Design review of a nanobody against a Saprospiraceae DUF721 domain-containing protein

The nanobody covered a mostly helical surface of its target, a DUF721 domain-containing protein from a Saprospiraceae bacterium, where hydrophobic side chains lay among acidic and basic ones. All structures and binding outcomes here were predicted by computation, and none came from an experiment.

Target sequence: MIRKHNDQPLKEILQEWIKSRKMENRLNLSRIREVWSEEMGTSINQYTREMKIIRRKLFIAIDSAPLREELHLNRDKIRVRMNAALGEEYLEEVVVRG

Starting nanobody: QVQLQESGGGLVQAGGSLRLSCAASGNIRSSDAMGWYRQAPGKEREFVASIDSDGSTLYADSVKGRFTISRDNAKNTVYLQMNSLKPEDTAVYYCAVGRFIIALRYGNASYWGQGTQVTVSS

The predicted pose of the binder on its target:
């Protein structure tokens, strides 16, 4: 069979699209965590509590106030580097918080 | 696969100036950050300054206002202009290359130079 029948419900198409978006989120986050671990070193990693991607925004929780401020000032460089590692302009913003 | 060669070290009286250079060769990336560390006898290596490919800089508090880092991207060379030198600036100065200017600040370098001695006499 080359084609699906035209009775495929819209719900199935939407669910496949949602699943694809969730998988992309997981893969991109995994790659970003790998790059962060390798490139930021032990000192920065020990203060990095959490990383999440929500709606193409990378959230980074940092336990050190001085480090948090330095990373915040350089957040666009983080965005550019992580997008380069992903091979596409995926992240729209990087948010550094406590 | 990146080679770093420092030059410009030497003996100088307190209050004097020196300019260090570090030429990078090999597979250095245009986006890499470059920087300087130093190690005094019996002490741990400490951050001095770093510079990103776009010219953004970071300095250790102990050298702010006295030292200036710069780079020539066409030559893959980083410079450290050291003014108002003090005896406590005496150390071996190491060139460093890393992926991120912030990571260099916290000691994560991919490549290190061999070092050049700076001695500041009182």
């Amino acid at each position: 069979m080359i084609r699906k029948h035209n009775d495929q419900p819209l719900k199935e198409i939407l669910q496949e699209w949602i699943k694809s978006r969730k998988m992309e989120n997981r893969l991109n986050l995994s790659r970003i965590r790998e790059v962060w671990s390798e490139e930021m070193g032990t000192s920065i990693n020990q203060y990095t509590r959490e990383m999440k991607i929500i709606r193409r925004k990378l959230f980074i929780a940092i336990d050190s106030a001085p480090l948090r401020e330095e990373l915040h000032l350089n957040r666009d460089k983080i965005r550019v580097r992580m997008n380069a590692a992903l091979g596409e302009e995926y992240l729209e913003e990087v948010v550094v918080r406590g | 696969q990146v080679q770093l060669q420092e030059s410009g070290g030497g003996l100088v009286q307190a209050g004097g100036s020196l300019r260090l250079s570090c030429a990078a060769s090999g597979n250095i990336r245009s986006s890499d950050a470059m920087g300087w560390y130093r190690q005094a006898p019996g002490k741990e290596r400490e951050f001095v300054a770093s510079i990103d490919s776009d010219g953004s800089t970071l300095y250790a508090d102990s050298v702010k206002g006295r030292f200036t880092i710069s780079r020539d991207n066409a030559k893959n060379t980083v410079y450290l202009q050291m003014n108002s030198l003090k005896p406590e600036d005496t150390a071996v100065y190491y060139c460093a290359v890393g992926r991120f200017i912030i990571a260099l600040r916290y000691g994560n370098a991919s490549y290190w130079g061999q070092g050049t001695q700076v001695t500041v006499s009182s």

Residues are numbered sequentially along each chain, without an antibody numbering scheme. At the start, the nanobody's CDR3 loop lay across the target's Glu39 to Ile44 and Leu67 to Arg81, while its CDR2 residues Asp52 and Asp54 formed salt bridges with target Lys77. Each mutation was made in the nanobody and compared with the baseline, the best design up to that point.

Design 1. Alanine 103, a CDR3 residue resting against target Met40, was mutated to isoleucine. Predicted binding was sharply reduced. No reliable complex emerged, so the cause is uncertain, but the larger, branched side chain may have lacked room.

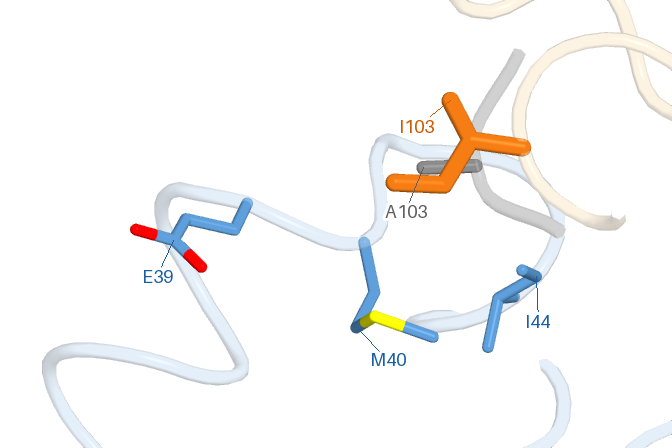
Alanine 103 to isoleucine near target Glu39, Met40 and Ile44, with the old side chain gray, the new one orange and target residues blue. Only one of the repeated predictions is pictured each time, with dashes for its possible hydrogen bonds; only those that persist from model to model count as bonds in the text.

Design 2. Asparagine 108 in CDR3, which touched target Met40 and Gly41 and hydrogen-bonded to the Glu39 backbone, became threonine. Computed binding went up, and this became the baseline. Threonine kept both neighbors and bonded to the Met40 backbone instead, although nanobody Tyr106 lost its hydrogen bond to target Glu70. A compact polar residue probably suited this close approach to the main chain.

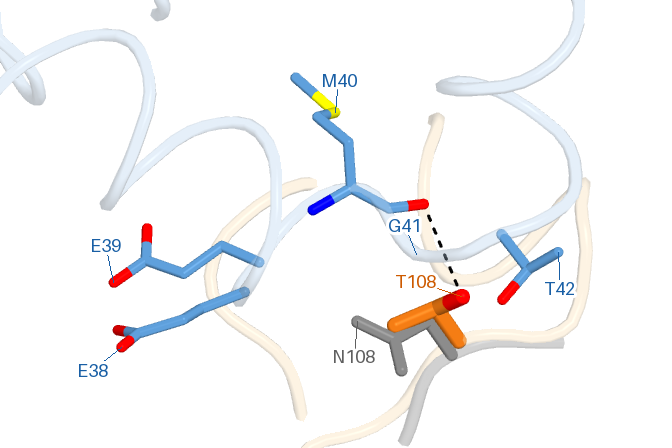
Asparagine 108 to threonine beside target Glu38 to Thr42.

Design 3. Aspartate 52 to lysine was combined with phenylalanine 100 to glycine. The aspartate had paired with target Lys77, and the CDR3 phenylalanine had contacted Glu39, Met40, Ile78 and Arg81. Predicted binding fell steeply. The complex could not be modelled with confidence. Repulsion from Lys77 or a looser loop could explain this, but the two mutations were not separated.

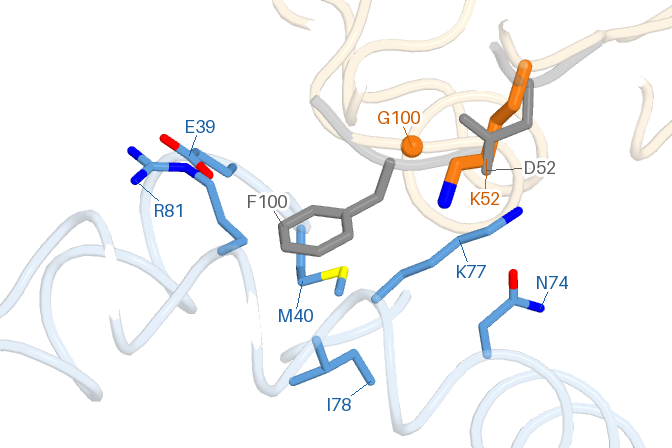
Aspartate 52 to lysine and phenylalanine 100 to glycine, overlaid on the earlier pose near target Met40, Lys77, Ile78 and Arg81.

Design 4. Tyrosine 106 in CDR3 was changed to asparagine. It had lain against target Ser43, Ile44 and Leu67, with a backbone hydrogen bond to Ser43. Computed binding went down. Asparagine retained that bond and the Ile44 contact but no longer reached Leu67, suggesting that the ring's coverage of this hydrophobic patch mattered.

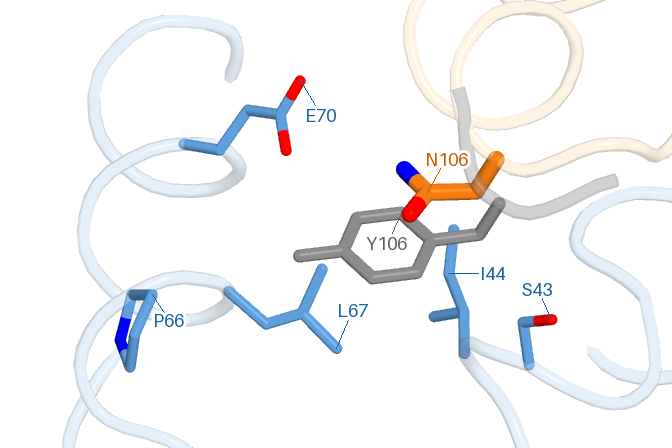
Tyrosine 106 to asparagine near target Ser43, Ile44 and Leu67.

Design 5. Isoleucine 101 in CDR3, which only grazed target Asn74, was mutated to lysine. Predicted binding improved, and the mutation joined Thr108 in the baseline. Lysine hydrogen-bonded to Asn74, apparently a better use of a polar neighbor. Nanobody Phe100 also gained contact with target Lys77, and Ile102 exchanged target Leu71 for Leu67.

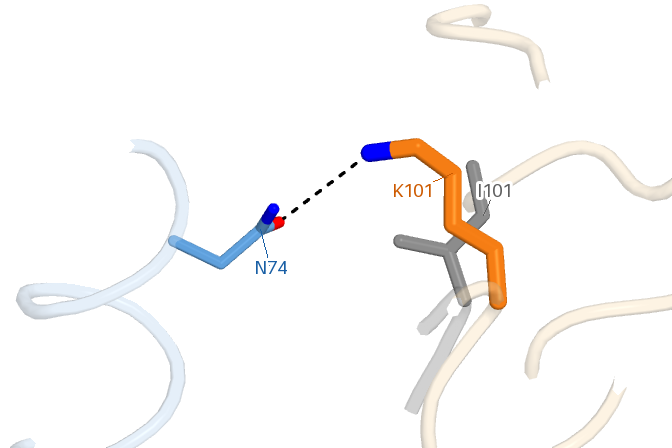
Isoleucine 101 to lysine beside target Asn74.

Design 6. Isoleucine 102 to tyrosine altered a CDR3 residue nestled among target Met40, Ile44, Leu67 and Glu70. The result was a large drop in computed binding. The model found no dependable placement for the nanobody, perhaps because a long, rigid ring could not fit where isoleucine had.

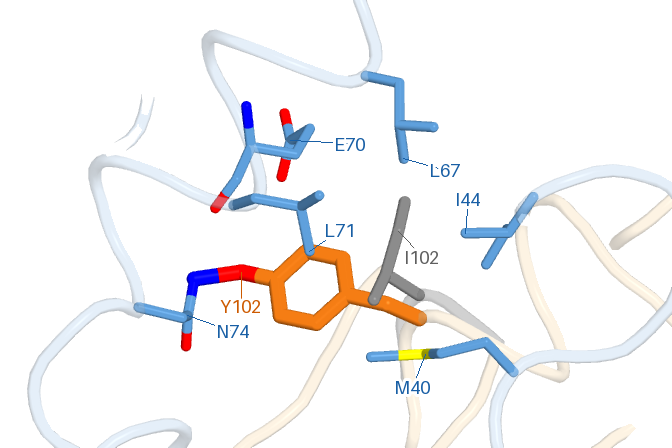
Isoleucine 102 to tyrosine among target Met40, Ile44, Leu67 and Glu70.

Design 7. Threonine 108, which touched target Met40 and Gly41 and bonded to the Met40 backbone, became aspartate. Predicted binding was greatly reduced. Aspartate stayed against Gly41 but left Met40, bonding to the backbone of Thr42 and Ser43, and contacts shifted elsewhere too. Its charge may have been unwelcome near the target's Glu38 and Glu39.

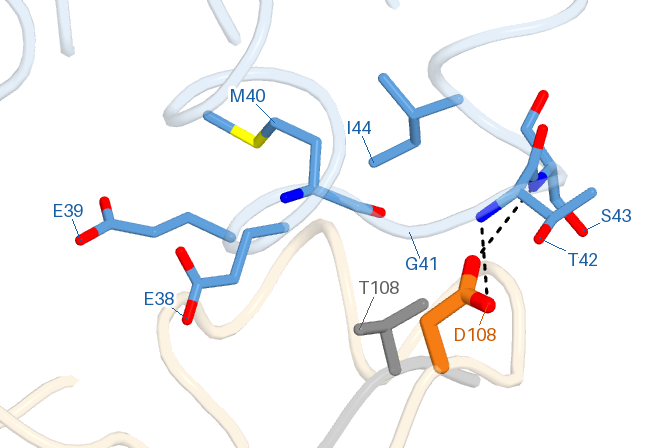
Threonine 108 to aspartate beside target Glu38 to Ile44.

Design 8. Threonine 108 to isoleucine changed the same partner of target Met40 and Gly41. Computed binding went far down. No trustworthy complex was obtained. Isoleucine is branched like threonine but is larger and lacks a hydroxyl, so crowding or a lost hydrogen bond may have been responsible.

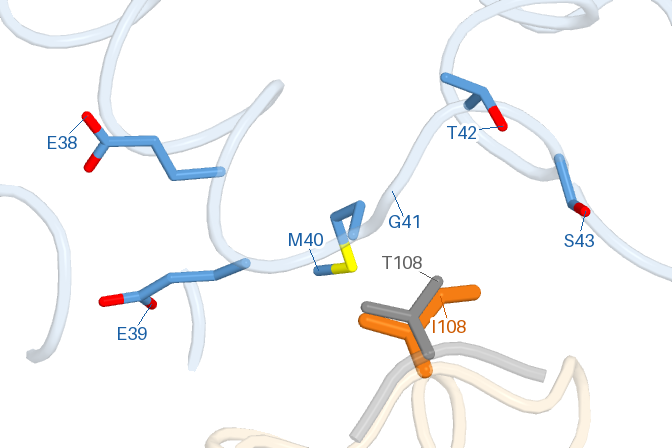
Threonine 108 to isoleucine near target Met40 and Gly41.

Design 9. Leucine 58 in CDR2, in marginal contact with target Glu70, was mutated to arginine. This reduced predicted binding substantially. Despite the nearby acid, arginine found no stable partner. Nanobody Arg99 lost its salt bridge to target Glu39, and Asp52 fitted less closely against Lys77, but the local contacts did not explain so large a loss.

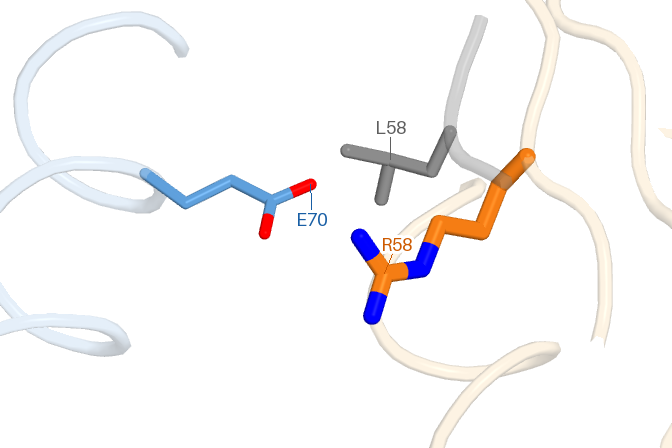
Leucine 58 to arginine near target Glu70.

Design 10. Phenylalanine 100, then spanning target Met40, Lys77, Ile78 and Arg81, became leucine. Computed binding dropped a long way. Leucine reached only Met40, while nanobody Lys101 came close to the like-charged target Lys77 and Ile102 left target Ile44. Contact may have been lost here without enough gained in return.

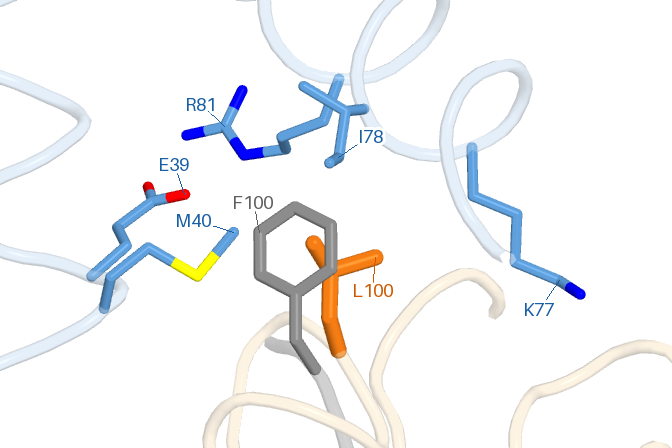
Phenylalanine 100 to leucine near target Met40, Lys77, Ile78 and Arg81.

Design 11. Alanine 103, still against target Met40, was changed to serine. Predicted binding was much reduced. Serine kept that contact and added a hydrogen bond to the target's Glu39 backbone, so the contacts did not account for the result. Together with design 1, it suggested little tolerance for anything larger than a methyl group.

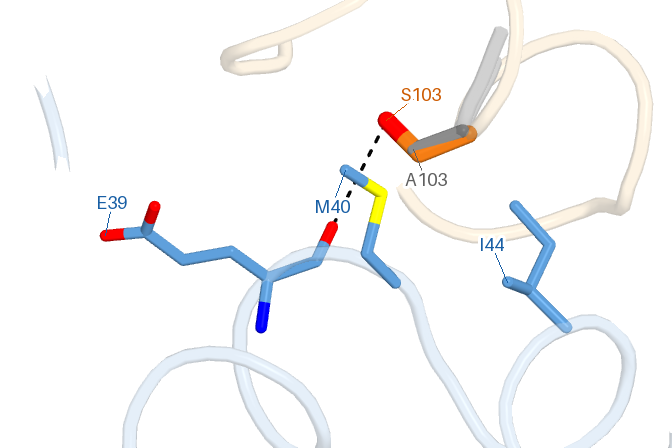
Alanine 103 to serine near target Glu39, Met40 and Ile44.

Design 12. Isoleucine 102 to proline replaced the side chain lying among target Met40, Ile44, Leu67 and Glu70. Computed binding went down heavily. Proline sat against Glu70, Leu71 and Asn74, and nanobody Thr108 lost its bond to the target's Met40 backbone. Proline's constrained backbone may have reshaped the loop.

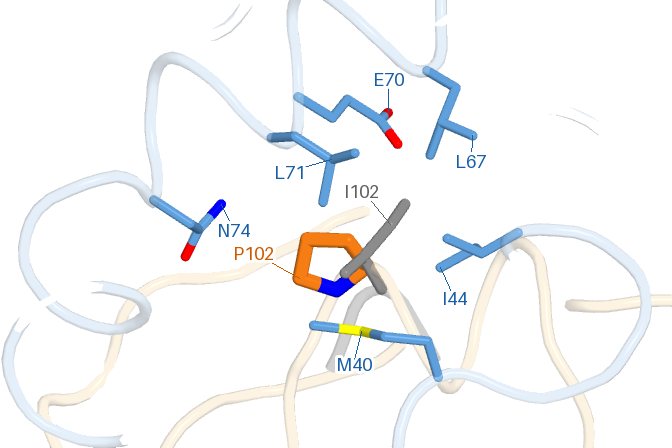
Proline in place of isoleucine 102, with target Met40, Ile44, Leu67, Glu70, Leu71 and Asn74.

Design 13. Tyrosine 106, now touching target Ser43, Ile44, Tyr47 and Leu67, was mutated to arginine. A large reduction in predicted binding followed. Arginine reached Ile44 and Leu67 and made a backbone hydrogen bond to Ser43, but missed Tyr47. Nanobody Ile102 left target Ile44 and Leu67, and Asp52 lost its salt bridge to target Lys77. A flexible, charged chain was probably a poor substitute for the ring.

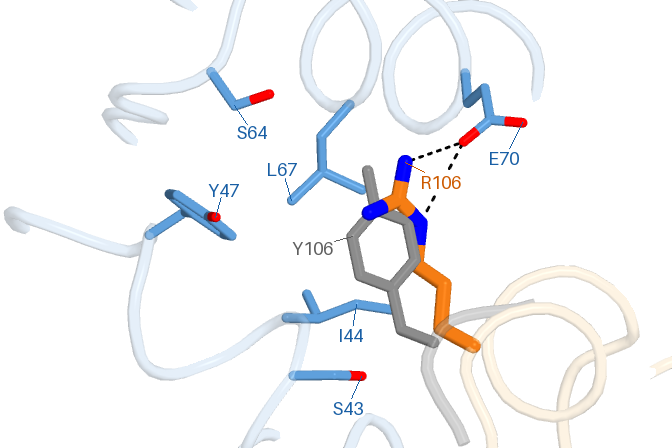
Tyrosine 106 to arginine near target Ser43, Ile44, Tyr47 and Leu67.

Design 14. Alanine 103 to serine and tyrosine 106 to arginine were made together, changing residues that contacted target Met40 and the patch of Ser43, Ile44, Tyr47 and Leu67, respectively. Computed binding fell far below the baseline. The complex was too uncertain to interpret, but each mutation had been harmful alone, and neither rescued the other.

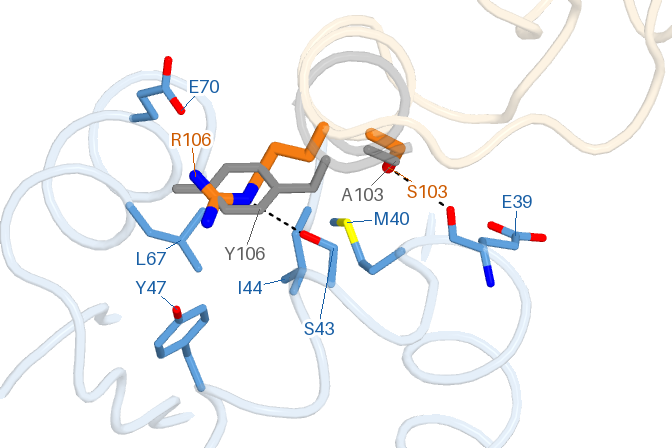
Alanine 103 to serine and tyrosine 106 to arginine near target Met40, Ser43, Ile44, Tyr47 and Leu67.

Design 15. Phenylalanine 100 to asparagine was paired with serine 110 to histidine, both in CDR3. The phenylalanine had covered target Met40, Lys77, Ile78 and Arg81, while the serine had no lasting contact. Predicted binding improved, and both mutations entered the baseline. Asn100 touched only Met40, and His110 brushed target Glu38. Arg29 in the nanobody's CDR1 took over from Arg99 in the salt bridge to target Glu39, and Arg99 was no longer close to the like-charged target Arg81. This rearrangement may have helped, but neither mutation can be credited alone.

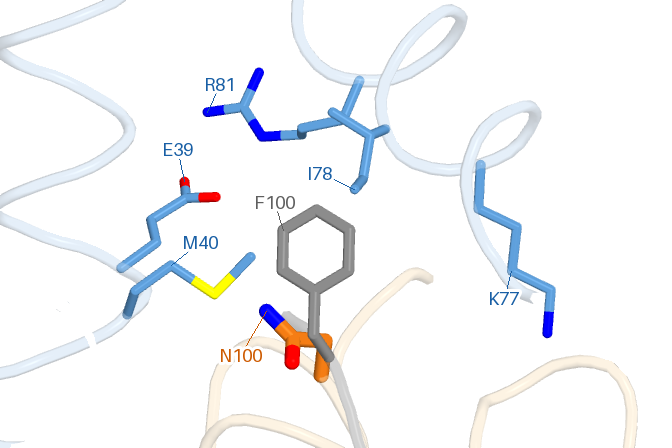
Phenylalanine 100 to asparagine near target Glu39, Met40, Lys77, Ile78 and Arg81.

Design 16. Arginine 99 to lysine accompanied alanine 103 to valine. The CDR3 arginine had leaned on target Glu39, and the alanine had lightly touched Glu39, Met40 and Ile44. Computed binding went down sharply. Lysine still met Glu39 and valine pressed against Met40 and Ile44, but nanobody Arg29 lost its salt bridge and Asn100 left target Met40. Extra bulk at 103 would fit the earlier results, though lysine may also have contributed.

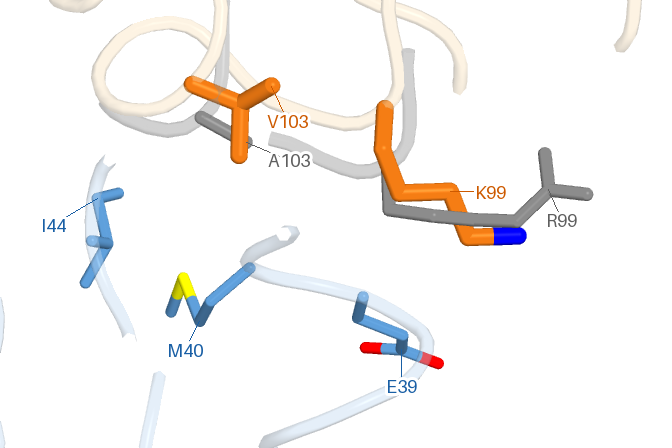
Arginine 99 to lysine and alanine 103 to valine near target Glu39, Met40 and Ile44.

Design 17. Arginine 99 to lysine was combined with asparagine 100 to aspartate, at residues touching target Glu39 and Met40, respectively. Predicted binding was severely reduced. No convincing complex was modelled. A new negative charge near Glu39 may have been unfavorable, but its effect could not be separated from that of the lysine.

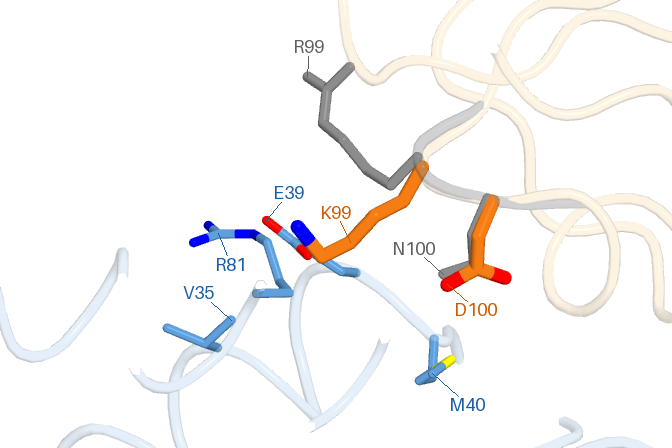
Arginine 99 to lysine and asparagine 100 to aspartate, overlaid on the earlier pose near target Val35, Glu39, Met40 and Arg81.

Design 15 was the best overall, carrying Asn100, Lys101, Thr108 and His110. Its interface was modelled with confidence, and its predicted binding was far better than that of the starting nanobody.

Final nanobody: QVQLQESGGGLVQAGGSLRLSCAASGNIRSSDAMGWYRQAPGKEREFVASIDSDGSTLYADSVKGRFTISRDNAKNTVYLQMNSLKPEDTAVYYCAVGRNKIALRYGTAHYWGQGTQVTVSS

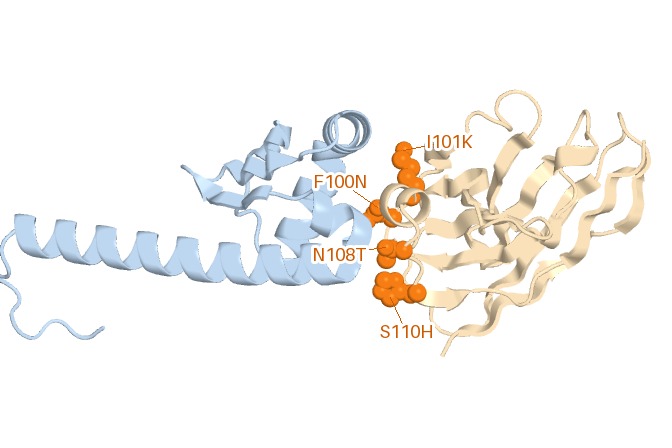
The final complex, with the target pale blue, the nanobody pale orange and the side chains that differ from the start as orange spheres.

For this target, the predictions favored a closely fitted CDR3 with isoleucine at 102 against target Glu70, Leu71 and Asn74, alanine at 103, and tyrosine at 106 over target Ile44 and Leu67. They favored hydrogen-bonding side chains on either side: lysine at 101 for target Asn74, and small, neutral threonine at 108 for the Met40 backbone. Position 100 stayed against target Met40 and did not require a ring, although asparagine was tested only alongside His110, and leucine fared badly. Around this core, nanobody Asp52 and Asp54 paired with target Lys77, and Arg29 and Arg99 met target Glu39, though none of these was mutated alone. The predictions argued against enlarging nanobody residue 103, replacing the ring at 106, and introducing tyrosine or proline at 102, aspartate or isoleucine at 108, or arginine at 58.